# A nanobody against a DUF1877 domain protein

The target was a DUF1877 domain-containing protein from Burkholderiales.

Target sequence: MGMTASFVALTQETLEALKAAPETAADHFMAQIGGDAEDRVLDIDKAWHGLHFLMTHEAYGGGGPLSLPILGGTAIGDDMGYGAPRYLGAPQVKEAAEALAALPVDELRQRFKPAELEEAYIYPTGIWEDEGDEAFEYLAHWYAQLQLFYAAAAGRGDAMLLAIL

Starting nanobody, numbered sequentially along the chain: DVQLQESGGGSVQAGGSLTLSCTASGLINNILLMGWYRQAPGKERELIATIWGRGYPLYKDSVQGRFIITRDNTGDNTKSTVTLQMNRLKPEDTAVYYCNTAVIGDSEKTWGQGTRVTVSS

Structure prediction before any mutation:
Amino acid sequence: MGMTASFVALTQETLEALKAAPETAADHFMAQIGGDAEDRVLDIDKAWHGLHFLMTHEAYGGGGPLSLPILGGTAIGDDMGYGAPRYLGAPQVKEAAEALAALPVDELRQRFKPAELEEAYIYPTGIWEDEGDEAFEYLAHWYAQLQLFYAAAAGRGDAMLLAIL
Amino acid sequence: DVQLQESGGGSVQAGGSLTLSCTASGLINNILLMGWYRQAPGKERELIATIWGRGYPLYKDSVQGRFIITRDNTGDNTKSTVTLQMNRLKPEDTAVYYCNTAVIGDSEKTWGQGTRVTVSS
């Protein structure tokens, strides 16, 4: 119940195979999430929209490398319900990882202004002013996980698939 | 690149119903959400309903239970249409209604031109 964002790290070789048969991307994504590759899969729960907004100050877009980790990438294959899966090539994963590493959680806290999130209709709507600091601590938890996940993926030279489920 | 076509506005007496429609065409496979805003004379534009994907609707309290938003893809998935069924209309629902869509990766929402709804007492 609710929209979550999931990430699958994969080799550039595997990404190239998916790009050659894009209709297979959704099934590949779902198989990885259901499998045993814990260090190659991340689910940041419902934190995706709040984090993207704090990172970019945009609800859905934004510029620069901080726009890549959550709502960036290139669509591949068919709509899974909340858009198609999207991919980042290995150079983009490295760029995203470096941008995340350069943005400490304390700076993210300074950006957290609940009224701005409510005005931008950031999912889940209506919780930001009511929960205040607790909502930020929720975001901060998942932000730390996102930073670590991208750093590890970049360190392996991985590409990424990402989707909202 | 997404283009929007709105329809369905008009005048109705209080208690009546209207259906608004908005069809998106072009590159629709990355549309994350579609929705409706309205702007009454002398008031701020307000979000009244959105639908994320094709099955996760959210409503402003003032329309909850009276308005129903749905979305469906047509034309071999080349078009996506959002529909707002407005029931038990009240004079305070009088406004210009705007369709919008948010595309993943797009910094700006795409807006329709607006359609007028007038509800008389």

The structures and binding effects described here may be plausible, but all were computed and none was measured.

## The loops around target Y60

The first variant combined L33N, G105A and S107R in the nanobody, and it was a poorer predicted binder than the starting design, which remained the reference. L33 in CDR1 had rested against target Y60. In CDR3, G105 had made a backbone hydrogen bond with that tyrosine, and S107 had bonded to the backbone of target G62. The variant had no reliable pose, and the three effects could not be separated.

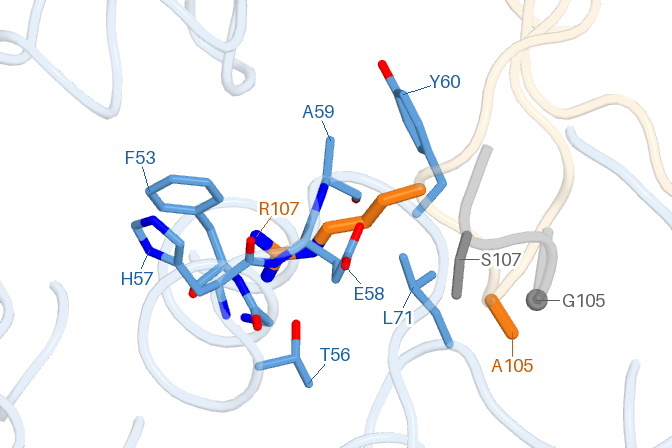
S107R and G105A overlaid on the reference pose near target E58, Y60 and L71, with old side chains in gray, new ones in orange and target residues in blue. Only one of the repeated predictions is pictured each time, with dashes for its possible hydrogen bonds; the discussion ignores those that don't recur across predictions.

With N30S alone, the modelled interaction got weaker. N30 in CDR1 had only grazed target A75, and the serine variant could not be placed with confidence. So slight a contact does little to explain the loss.

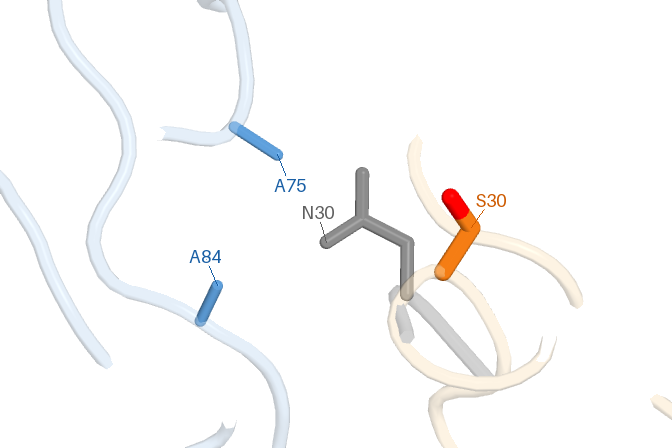
N30S overlaid on the reference pose, beside target A75 and A84.

Pairing Y56L with I104S was predicted to be damaging. Y56 in CDR2 had lain against target M3 and Y123, and I104 in CDR3 against target L71 and R86. Both replacements shrank a packing side chain, and serine also made its position polar. Either could have contributed, though the variant's pose was too uncertain to tell.

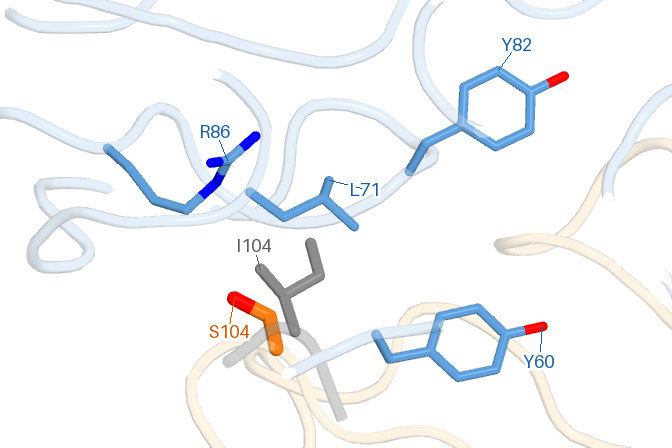
I104S overlaid on the reference pose, among target Y60, L71, Y82 and R86.

G105H was inferior by the score and gave no dependable pose. Glycine can adopt backbone shapes that other residues resist, and it lets a loop approach closely. A histidine probably made the backbone hydrogen bond with target Y60 harder to form.

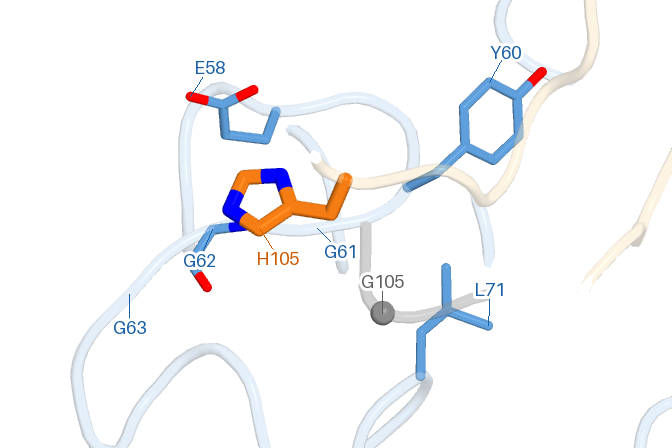
G105H overlaid on the reference pose, near target E58, Y60, G61 and G62.

## CDR2 and the interface's hydrogen bonds

When L32V, Y56R and L58R came together, the modelled interface improved, and this variant became the reference. The nanobody's L58 had only brushed target T125, whereas the longer, polar arginine formed a hydrogen bond with it. D106 in CDR3 also gained a backbone bond with target G61.

The other two replacements reduced packing. V32 kept target Y60 but lost leucine's contacts with W48 and I164. R56 merely skimmed target M1, G2 and Y82, where tyrosine had sat against M3 and Y123. The nanobody's W52 also lost contact with target W48. The bond to T125 was a plausible source of the gain, but this comparison alone could not establish that.

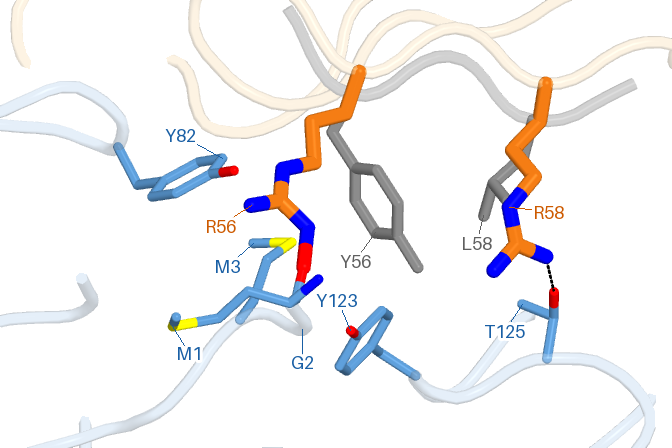
Y56R and L58R with target M1, G2, M3, Y82, Y123 and T125.

N29G, D106N and S107G together made a much poorer predicted binder. In the reference, N29 lightly touched target G83 and A84, D106 bonded to target G61 through its backbone, and S107 hydrogen-bonded to target E58. Glycine removed the hydroxyl at 107, and two new glycines may have loosened the loops, but no trustworthy pose emerged to test either idea.

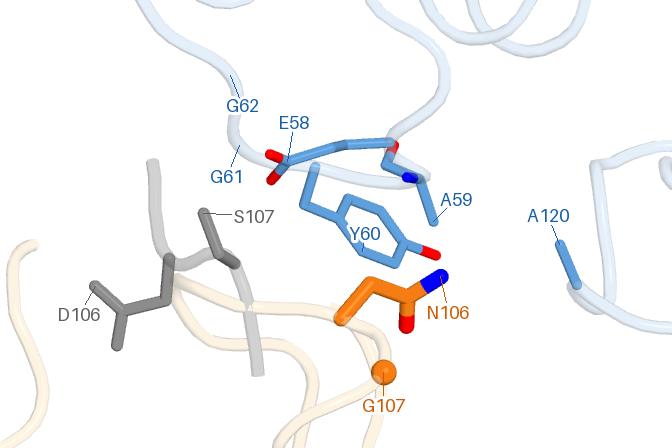
D106N and S107G overlaid on the reference pose, along target E58 to G62.

On its own, N29T made the modelled interaction far weaker and left the pose uncertain. The light contacts of N29 with target G83 and A84 did not account for this. In the starting design its backbone had bonded to target A84, so threonine, which branches close to the backbone, may have disfavored a useful CDR1 shape.

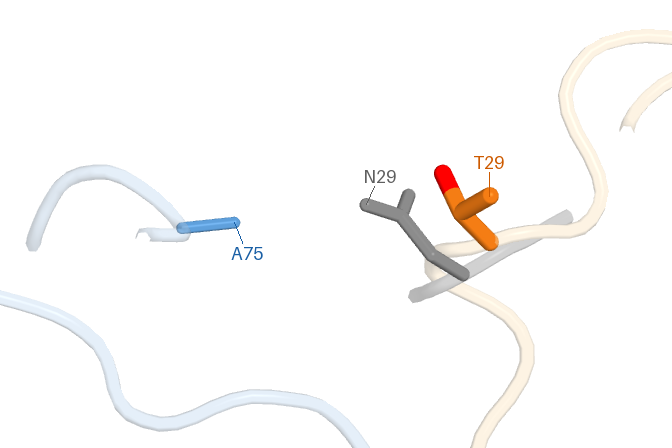
N29T with target A75.

The combination of N30D, R58F and A102L was predicted to be severely damaging. It put a negative charge beside target A75, removed the group that bonded to target T125, and enlarged a small CDR3 residue sitting against target Y60. Without a credible pose, the loss could not be pinned on any one of them.

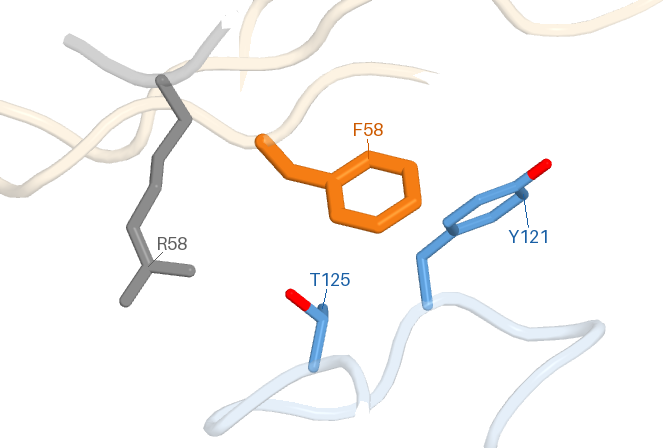
R58F with target Y121 and T125.

The modelled interface deteriorated sharply with R54G and D106N, and the binding position became unclear. R54 in CDR2 and D106 in CDR3 had made backbone hydrogen bonds with target G81 and G61, respectively. Such bonds can survive a change of side chain in principle, so altered loop shape or charge may have been responsible.

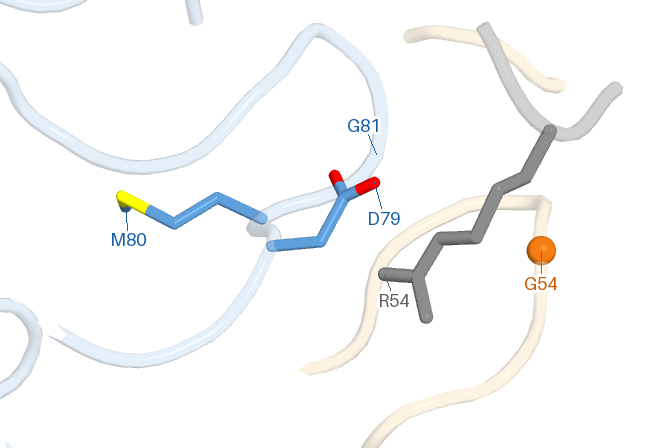
R54G beside target D79, M80 and G81.

## The patch around target M3, Y82 and Y123

V32L and R56Y, which restored two starting residues, were predicted to be advantageous, and the variant took over as the reference. Valine had reached only target Y60, while leucine nestled against W48, Y60, Y82 and I164. Y56 again lay against target M3 and Y123, a largely nonpolar surface that probably suits a ring better than a charged group. S107 also regained its bond to the backbone of target G62.

This design differed from the start only by L58R. Having come out ahead through two successive comparisons, it supported arginine at 58 as useful in its own right.

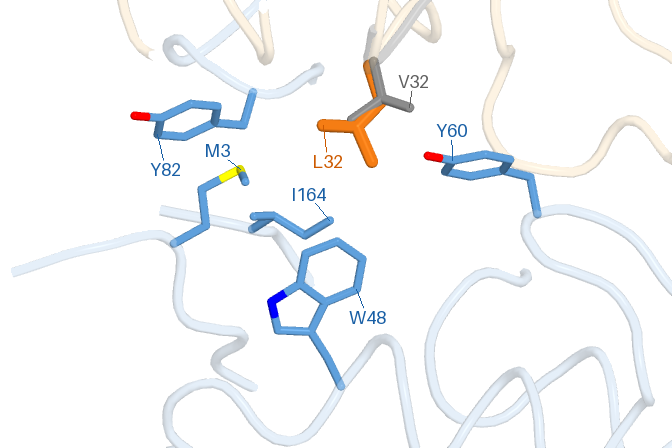
V32L among target M3, W48, Y60, Y82 and I164.

W52Y, in CDR2, was inferior by the score. Tryptophan had spanned target M3, H49, Y121 and Y123, whereas tyrosine packed only against M3 and Y82. Nearby, the nanobody's T50 lost both its hydrogen bond and its packing with target Y121, and L33 shifted from Y121 to Y60. The larger double ring appeared to fill this site and help hold its neighbors against Y121.

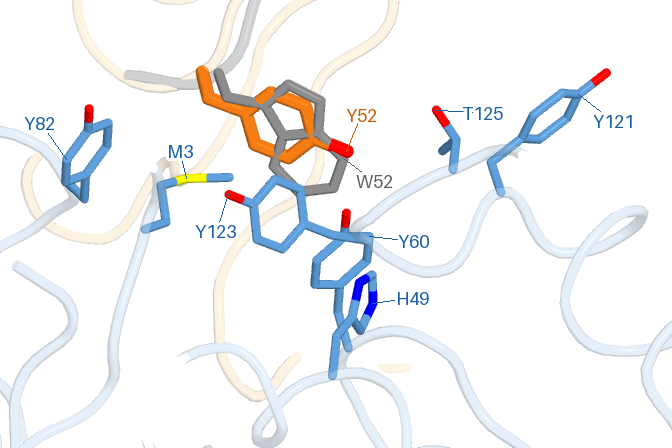
W52Y among target M3, H49, Y60, Y82, Y121 and Y123.

Introducing L32S and G105R made the modelled interaction much weaker, with no convincing pose. Serine offered little to the hydrophobic cluster of target W48, Y60, Y82 and I164 that leucine had occupied. Arginine added bulk where glycine had bonded to the backbone of target Y60, echoing G105H. Both were plausible liabilities.

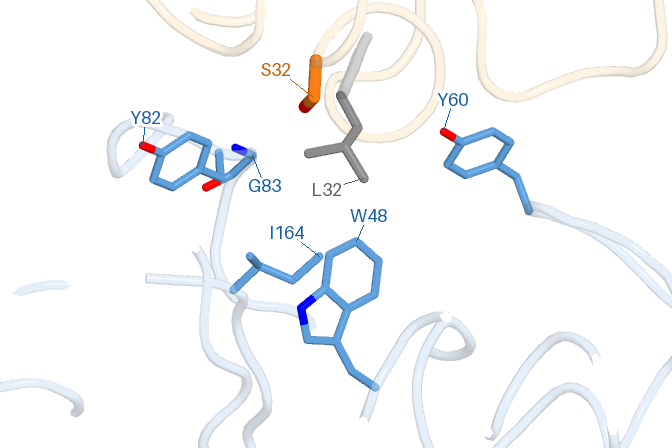
L32S overlaid on the reference pose, among target W48, Y60, Y82, G83 and I164.

The variant carrying W52F and Y56F was a far poorer predicted binder and could not be positioned reliably. Both original rings had contacted target M3 and Y123, with W52 also reaching H49 and Y121. Phenylalanine kept both positions aromatic but reduced the ring at 52 and removed the hydroxyl at 56. The earlier W52Y result cast suspicion on the smaller ring, although Y56F was not tested separately.

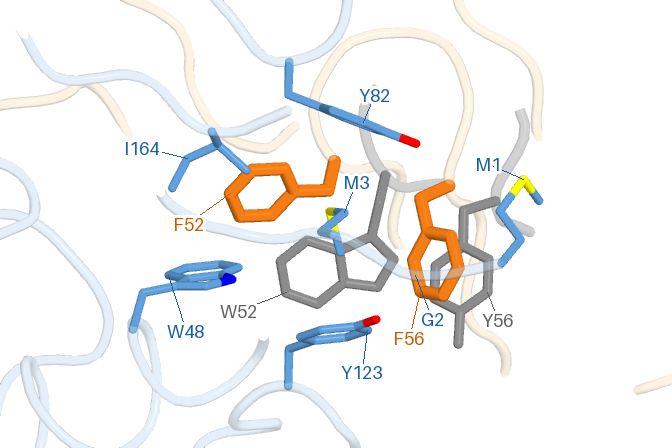
W52F and Y56F with target M3, W48, Y82, Y123 and I164.

G53S alone caused a steep deterioration in the modelled interface. This CDR2 glycine had made only glancing contact with target G81 and Y82, and the serine variant's pose was uncertain. The loop may need glycine's backbone freedom, or there may be no room for even a small side chain.

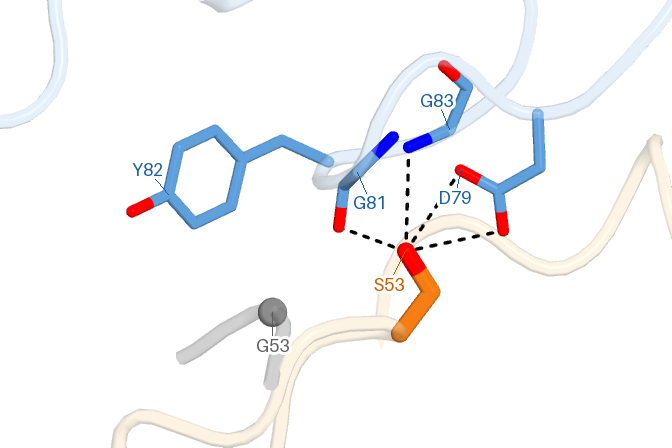
G53S beside target D79, G81, Y82 and G83.

## The flanks at target R86 and Y121

L33R with I104F was markedly inferior by the score. L33 had packed against target Y121, and I104 against target L71 and R86. One replacement brought charge to a hydrophobic contact, and the other put a broad, rigid ring in place of a branched chain. The lack of a dependable pose left their shares of the loss unresolved.

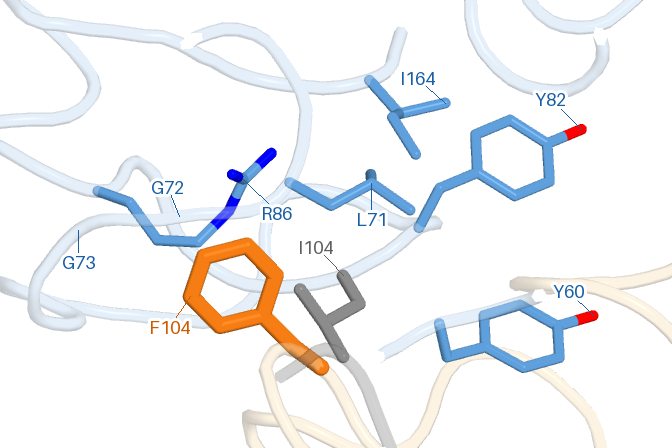
I104F overlaid on the reference pose, near target Y60, L71, Y82 and R86.

With N30M, the modelled interaction got stronger, and methionine was carried into the new reference. Where asparagine had scarcely reached target A75, methionine packed against both A75 and R86. Its long, flexible, nonpolar chain probably suits the alanine methyl group and the hydrocarbon stretch of the arginine, a reach that serine had also lacked. The gain came even though D106 lost its backbone bond with target G61.

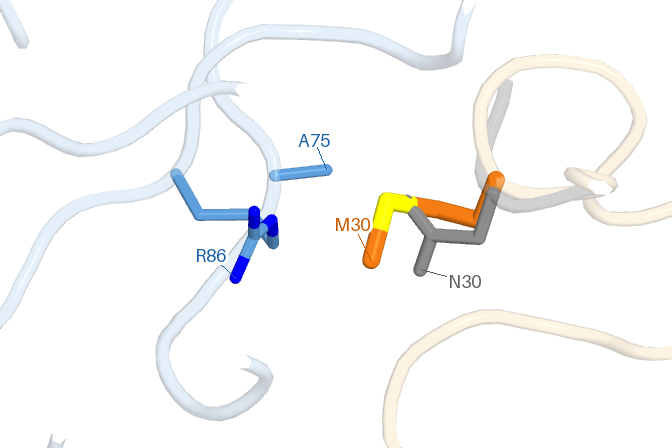
N30M with target A75 and R86.

A variant with L33R, R58T and A102V was predicted to be highly damaging and had no well-defined pose. It again charged the position facing target Y121, shortened the side chain that reached target T125, and added branching against target Y60. Each had appeared only in combination, so none could be singled out.

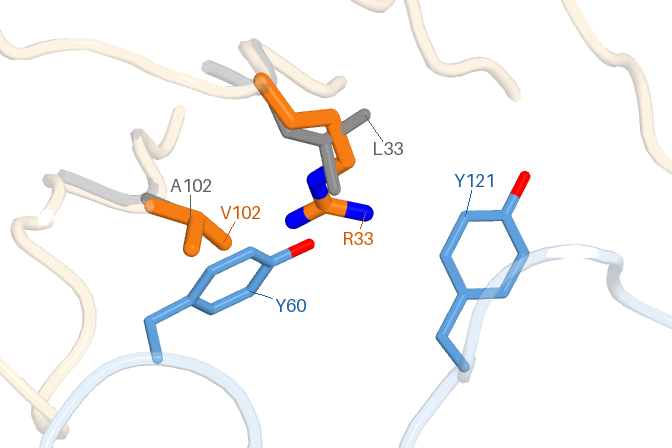
L33R and A102V overlaid on the reference pose, with target Y60 and Y121.

L32Q, G53Y and R58I together gave a much poorer predicted binder, whose placement was uncertain. Glutamine brought a polar amide to the cluster of target W48, Y60, Y82 and I164, and isoleucine could not hydrogen-bond to target T125. Tyrosine replaced the glycine beside target G81 and Y82, where serine alone had already been costly.

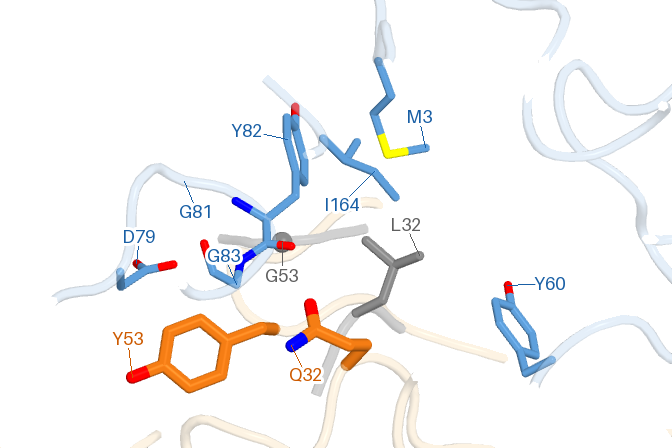
L32Q and G53Y with target M3, Y60, G81, Y82 and I164.

## What the target asks of a binder

The best design overall carried just N30M and L58R, and it was a far better predicted binder than the start, with a confidently modelled interface.

Final sequence: DVQLQESGGGSVQAGGSLTLSCTASGLINMILLMGWYRQAPGKERELIATIWGRGYPRYKDSVQGRFIITRDNTGDNTKSTVTLQMNRLKPEDTAVYYCNTAVIGDSEKTWGQGTRVTVSS

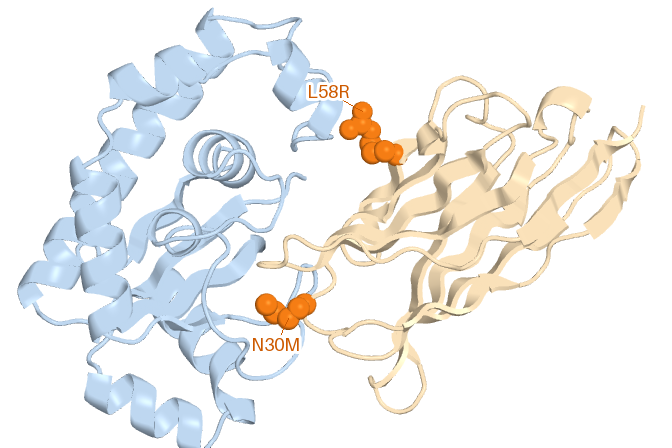
The whole final complex, with the target in pale blue, the nanobody in pale orange and the side chains that differ from the start as orange spheres.

The predictions favor a hydrophobic, aromatic center. Tryptophan at nanobody position 52 spans target M3, H49, Y60, Y121 and Y123. The best design surrounds it with L32 against target W48, Y60, Y82 and I164, Y56 against target M3 and Y123, and L33, L47 and T50 against target Y121. In CDR3, the small A102 meets target Y60, and I104 meets target L71 and R86.

At the edges, the models favor reach: a long nonpolar side chain at nanobody position 30 for target A75 and R86, and a long hydrogen-bond donor at 58 for target T125. Further hydrogen bonds link the nanobody's N29 to target G77 and A84, T50 to target Y121, G105 to target Y60, and S107 to target E58 and G62.

The clearest changes to avoid, each predicted to be damaging alone, are serine at 30, threonine at 29, tyrosine at 52, and the tested side chains on the glycines at 53 and 105. The predictions also lean against polar or charged residues at 32, 33 and 104 and extra bulk at 102, though that evidence comes only from combined replacements.